Our target is a DUF3263 domain-containing protein from Mycolicibacterium, and this is the sequence we work with: MRLDWYDREILTFVLDRTPRSEPPNEESFSRFGIAPHRVMRRFDAVVDVFTTHQFALEESDLNLVQRAAEFHQRV

We start from a 77-residue minibinder: SVREELIDIGRRLARGEFTDRLLRRIDRLYAREPRYPQVAHLYHTIEDAKFEATPEAQRRHARRVGADLLADLAQAA

The two are predicted to dock like this:
Amino acid sequence: MRLDWYDREILTFVLDRTPRSEPPNEESFSRFGIAPHRVMRRFDAVVDVFTTHQFALEESDLNLVQRAAEFHQRV
Amino acid sequence: SVREELIDIGRRLARGEFTDRLLRRIDRLYAREPRYPQVAHLYHTIEDAKFEATPEAQRRHARRVGADLLADLAQAA
């Protein structure tokens, strides 16, 4: 199973930041056309769905979701 | 235009409209404009309403999605 392209972009964008935090307003609107807290809300929702339903993801998407879950726990 | 259609959809959602007709309208818009940012976000976030336990909770979710969409469109302009 693979993540949808939008959800993958949300996860990658948040995780690739240093520090891994809410993006600046300008960057969030440029990339996703939405406010930063809605980017973070979608990030959290994707993590919740995949931790609740235990989908069998392909390796790269599984790694991405696992990294997102680790971030979610520290926050 | 895509923006005008998103505004109309956002207003309907913000009033609590959560109907098969509106969902199909969103699906058709996403099929046409999958890379338009607010279209992609709308499509994926409205799907979350299906996990709500009651029709009233679904409408509450739709209201939030609609209000957020309108706010983002106004700020993105």

Every structure and binding outcome you meet here is computed, and none is measured.

Let's see how the binder sits. Its helix 3 lies across the target's D4, W5, Y6 and F32 to I34, and its D48 forms a salt bridge with target R42. Binder Y30, in helix 2, and R35, in the following loop, both reach target W5. Helix 4 rests against target F29 and offers the acidic D68 and D72 to a basic patch, the target's R38 and R41. This design is our first running best.

## Candidate 1

We begin with Y30->I, R35->V, F51->M and D72->L. Binder Y30 and R35 contact target W5, F51 has no steady partner, and D72 pairs with target R38 and hydrogen-bonds to the backbone of target A35. The predicted effect on target engagement is a large reduction, and no reliable pose emerges. Leucine cannot make aspartate's polar bonds, though any of the changes could contribute.

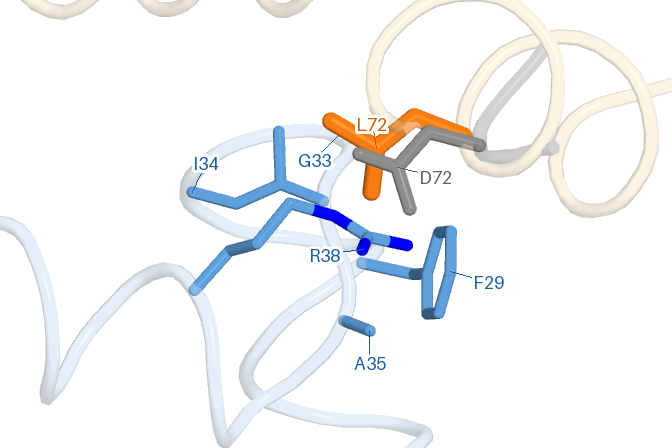
D72->L is laid onto the earlier pose near target F29, I34, A35 and R38, with the old side chain gray, the new one orange and target residues blue. Each close-up shows one of several predicted models, with close polar atoms joined by dashes; only those that persist from model to model count as bonds in the text.

## Candidate 2

Next come Y30->F, R64->L, A71->E and D72->N. Binder Y30 hydrogen-bonds to target W5, R64 sits near the like-charged target R41, and A71 grazes target R38, the partner of D72. The computed binding is weaker, with the binder's placement uncertain. Losing the charge at binder position 72 is one plausible cause.

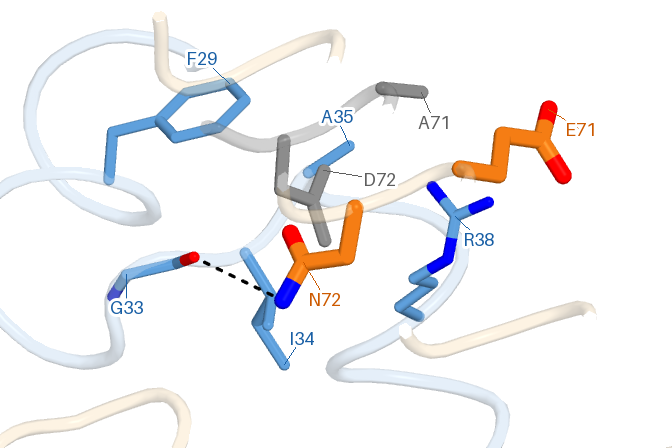
D72->N and A71->E appear with target F29, I34, A35 and R38.

## Candidate 3

Now take A71->E alone, at the helix 4 alanine that grazes target R38. When we examine predicted binding, we find rough parity with the running best, which stays. The glutamate does form a salt bridge with that arginine, perhaps gaining little more than it pays to shed water.

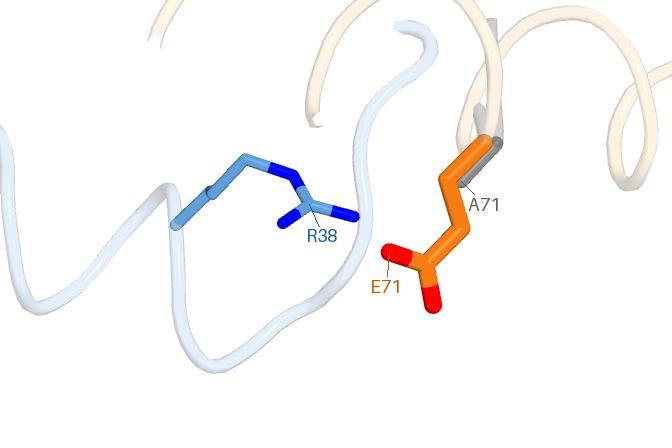
A71->E is shown beside target R38.

## Candidate 4

Here A71->E comes with P37->T, A40->L and R64->K. In helix 3, binder P37 rests on target F32, and A40 on target W5 and Y6; R64 neighbours target R41. Modelled engagement falls below the running best, and the pose is unresolved. Leucine may be too bulky for alanine's place against those rings.

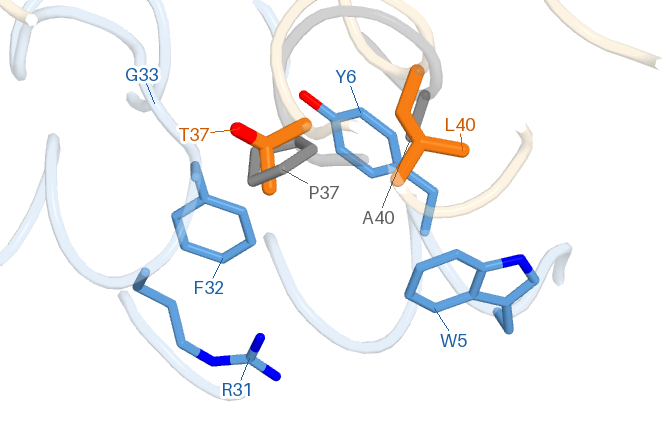
P37->T and A40->L appear with target W5, Y6 and F32.

## Candidate 5

Consider R35->Q, A40->L, H41->F and H44->Y. Binder R35 and A40 touch target W5, while H41 and H44 hydrogen-bond to target Y6 and D4, respectively. The computation gives weaker binding. With no dependable pose, we cannot separate crowding from lost hydrogen bonds.

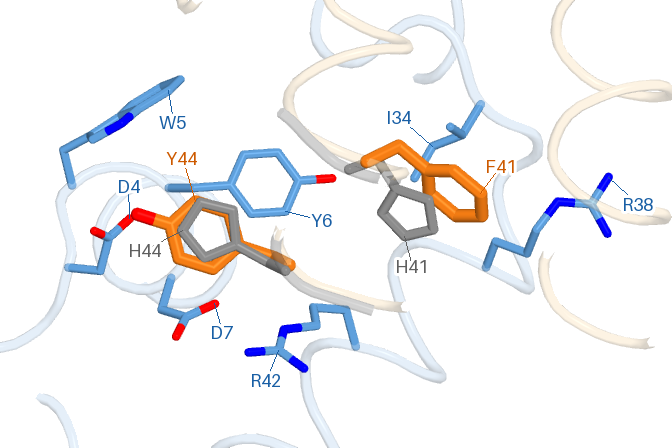
H44->Y and H41->F are laid onto the earlier pose near target D4, Y6, I34 and R42.

## Candidate 6

This candidate carries Y30->E, A40->N, A71->E and Q75->M. Binder Y30 and A40 meet target W5, A71 skims target R38, and Q75 leans on target F29. For predicted binding, the result is a loss, without a settled pose. Possibly glutamate at binder position 30 is repelled by target D4, or asparagine fits poorly against the aromatic rings.

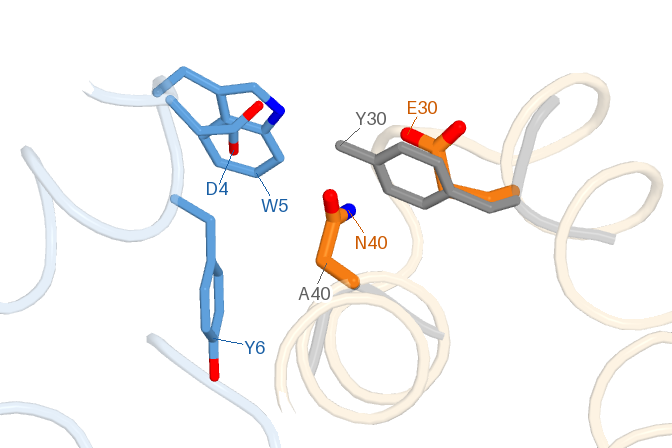
A40->N and Y30->E are shown with target D4, W5 and Y6.

## Candidate 7

We turn to A40->I, H44->I, R64->E and D68->Q. Binder A40 and H44 share target Y6, R64 lies near target R41, and D68 bridges target R38 and R41. Predicted engagement drops sharply, and the binder cannot be placed with confidence. Giving up D68's charge and H44's hydrogen bond to target D4 may both matter.

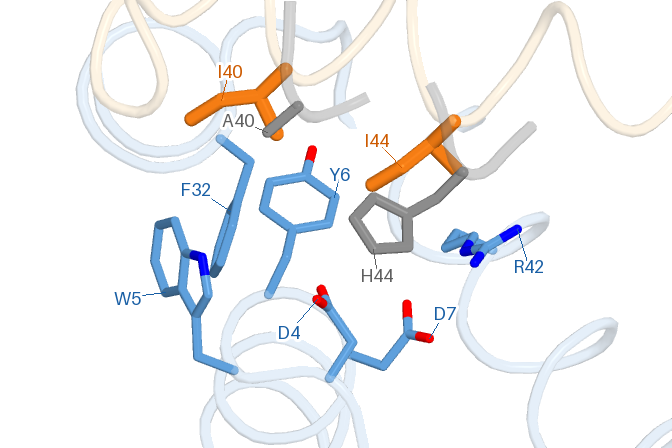
H44->I and A40->I appear with target D4, W5 and Y6.

## Candidate 8

What about D68->E and D72->E? Both binder aspartates form salt bridges with target R38, and glutamate keeps their charge. Binding is computed to be weaker, with no clear pose. That suggests side-chain length matters at one or both positions.

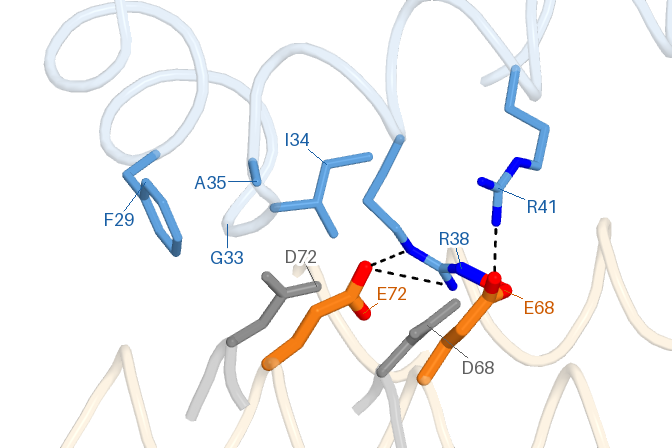
D72->E and D68->E are shown with target F29, A35, R38 and R41.

## Candidate 9

Now we have F51->A and D68->M. Binder F51 lacks a steady contact, while D68 pairs with target R38 and R41. Against the running best, predicted binding shows a loss, and the pose is uncertain. Methionine cannot form salt bridges, a likely reason, although removing the ring could also count.

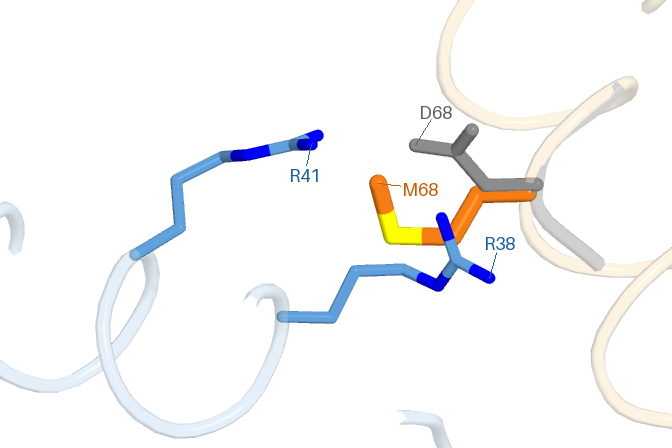
D68->M is laid onto the earlier pose beside target R38 and R41.

## Candidate 10

Next is P37->A, at the proline early in helix 3 that rests on target F32. Predicted engagement improves, and this becomes the running best.

Alanine keeps that contact. Nearby, binder Y30 switches its hydrogen bond from target W5 to D4, and the backbone of binder P34 now bonds to W5. Removing proline's rigid ring may let the loop and helix settle differently.

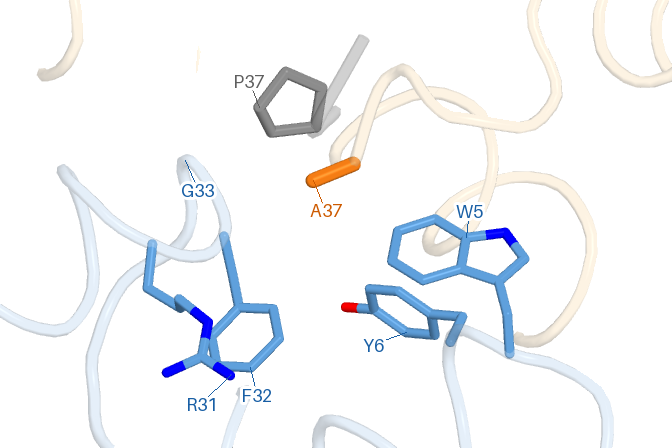
P37->A appears with target W5, Y6 and F32.

## Candidate 11

With A37 in place, we try H41->Y and H44->W. Binder H41 hydrogen-bonds to target Y6 and touches I34; binder H44 hydrogen-bonds to target D4 and touches Y6. The computed binding is much tighter, and both changes carry forward.

Binder Y41 lies against target Y6 and I34 without the hydrogen bond, while W44 keeps the bond to target D4. Binder F51 now meets target V49, H53 and F55, although A76 loses target F29. The larger rings probably seat helix 3 better, but the credit belongs to the pair.

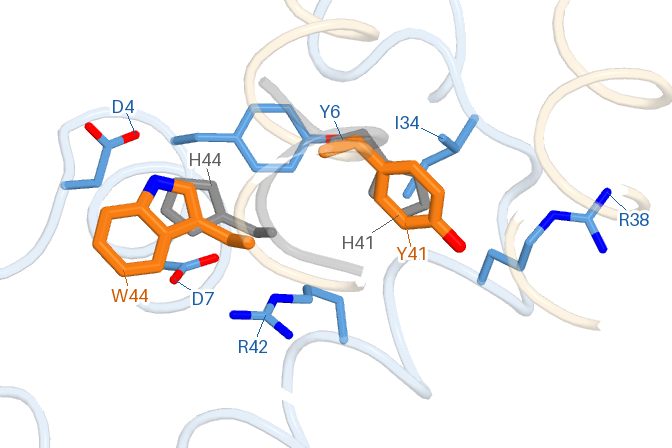
H41->Y and H44->W are shown with target D4, Y6, I34 and R42.

## Candidate 12

Here are R35->F and A67->L. Binder R35 lies against target W5, and A67, in helix 4, has no steady target contact. Looking at predicted binding, we find a large loss. No trustworthy pose is available to tell us why.

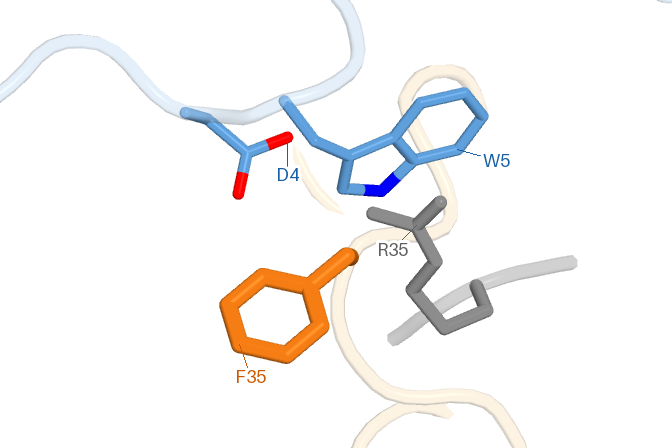
R35->F is laid onto the earlier pose near target D4 and W5.

## Candidate 13

Now R35->F stands alone, replacing the loop arginine on target W5. Modelled engagement is greatly reduced, and the placement is unresolved. Phenylalanine can stack with tryptophan, but this version of the binder may depend on arginine's charge or flexibility.

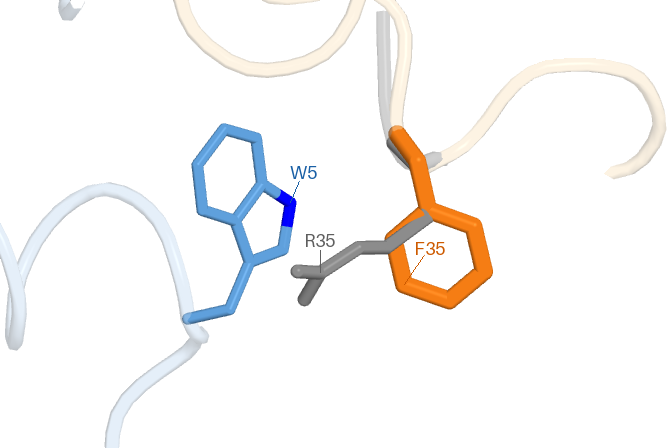
R35->F is laid onto the earlier pose beside target W5.

## Candidate 14

This time R35->F comes with Q75->L, at the helix 4 glutamine touching target F29. Computed binding is essentially unaltered, so the running best stays. Binder F35 rests on target W5, and L75 on target F29. Leucine apparently offsets the cost of R35->F, perhaps through hydrophobic contact.

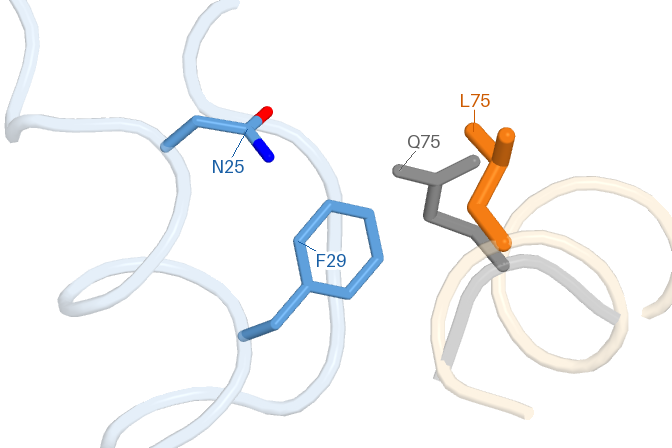
Q75->L appears with target N25 and F29.

## Candidate 15

Take A67->L by itself, at an alanine with no steady partner on the target. The result for predicted binding is a large loss, with no reliable pose. Target contacts don't explain this; the added bulk might disturb the binder's own packing.

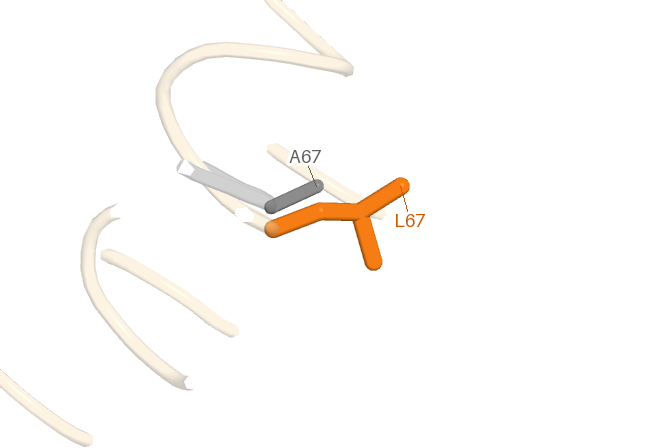
A67->L is laid onto the earlier pose, with no target residue close enough to draw.

## Candidate 16

Next we pair T45->S with Q75->L. Binder T45, in helix 3, brushes target R42, and Q75 touches target F29. Predicted engagement falls far below the running best. Both new residues keep the old contacts, so those offer no explanation.

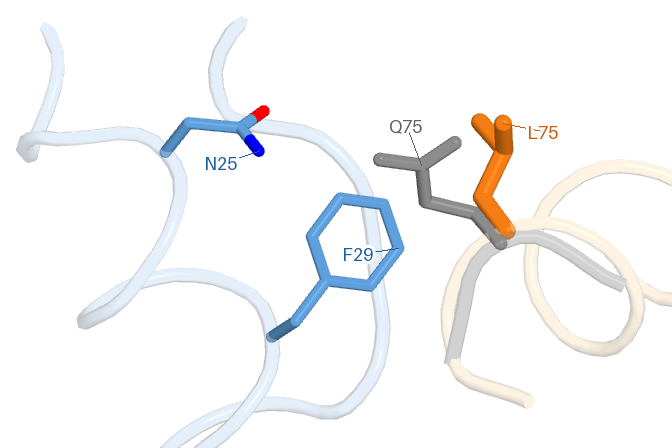
Q75->L is shown near target N25 and F29.

## Candidate 17

Now comes Y41->N, replacing the tyrosine that lies against target Y6 and I34. The computation gives much weaker binding. Asparagine touches both and even hydrogen-bonds to target Y6, as histidine did. We can infer that a broad ring is worth more here than that bond.

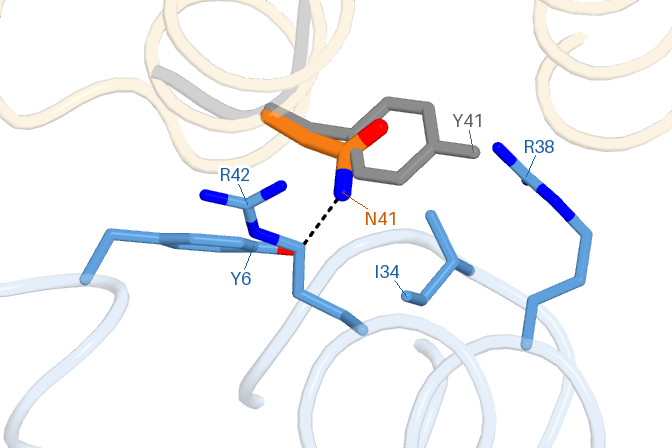
Y41->N appears with target Y6, I34, R38 and R42.

## Candidate 18

This candidate combines Y30->M, R35->F, T45->S and A71->E. Binder Y30 hydrogen-bonds to target D4, R35 rests on target W5, and T45 and A71 graze target R42 and R38, respectively. Predicted binding shows a gain, and the whole set enters the running best.

Binder M30 only skims target D4, F35 lies on target W5, and S45 still brushes target R42. Binder E71 bridges to target R38, and D48 gains contact with target V49. Since neither R35->F nor A71->E helps alone in earlier designs, the benefit seems to depend on context, and we cannot credit one change.

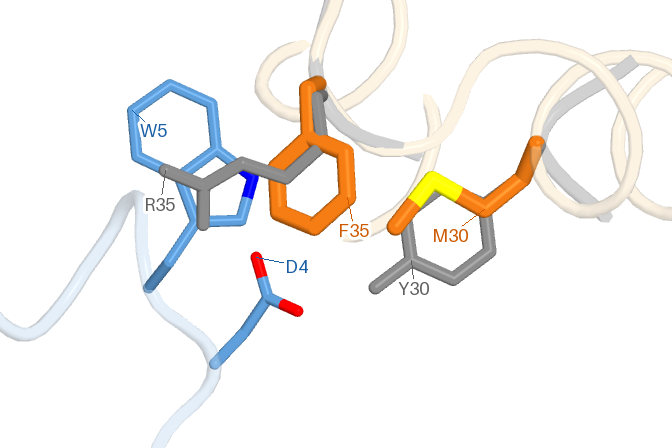
R35->F and Y30->M are shown with target D4 and W5.

## Candidate 19

We come to F35->L, at the loop ring lying on target W5. Computed binding is about the same, and phenylalanine stays. Leucine makes the same contact, suggesting that this design does not need an aromatic side chain there.

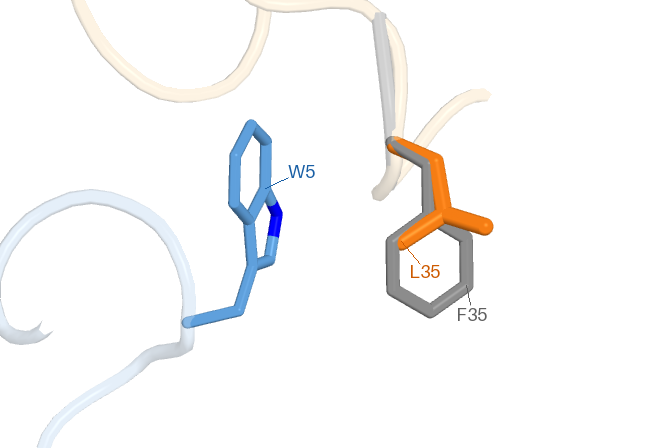
F35->L appears beside target W5.

## What this target wants

Candidate 18 is the overall best, carrying Y30->M, R35->F, P37->A, H41->Y, H44->W, T45->S and A71->E. Its interface is confidently modelled, and its predicted binding is far better than the starting design's.

Here is its sequence: SVREELIDIGRRLARGEFTDRLLRRIDRLMAREPFYAQVAYLYWSIEDAKFEATPEAQRRHARRVGADLLEDLAQAA

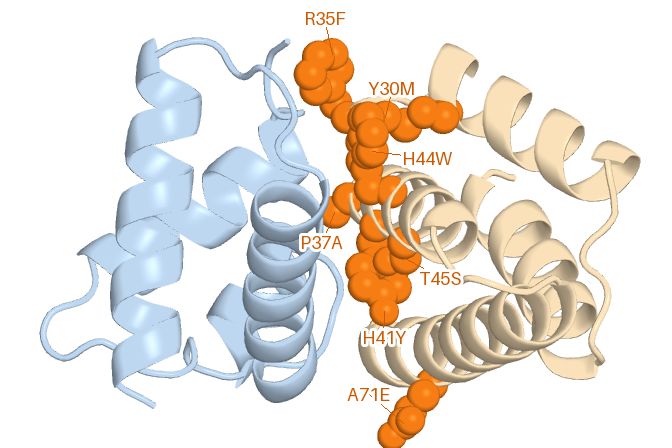
The whole final complex shows the target in pale blue and the binder in pale orange, with side chains that differ from the start as orange spheres.

Along binder helix 3, the predictions favor large aromatics: Y41 against target Y6, I34 and R42, W44 donating a hydrogen bond to target D4, and F51 against target V49, H53 and F55. Beside them, they favor alanine at binder position 37, against target F32. Binder A40 probably should stay small too, although its replacements all come with other changes. Binder Q38 keeps its hydrogen bond to the backbone of target G33.

Facing the target's arginines, the favored design is acidic, with binder D48 meeting target R42, D68 meeting target R38 and R41, and D72 meeting target R38. Every candidate that neutralizes or lengthens D68 or D72 is predicted to bind less well, though none isolates either. An extra acid at binder position 71 is tolerated.

Finally, the predictions argue against a small polar residue like asparagine at binder position 41, and against leucine at 67. At binder position 35, on target W5, they accept a hydrophobic side chain only alongside certain other changes, so judge that position together with the rest of the design.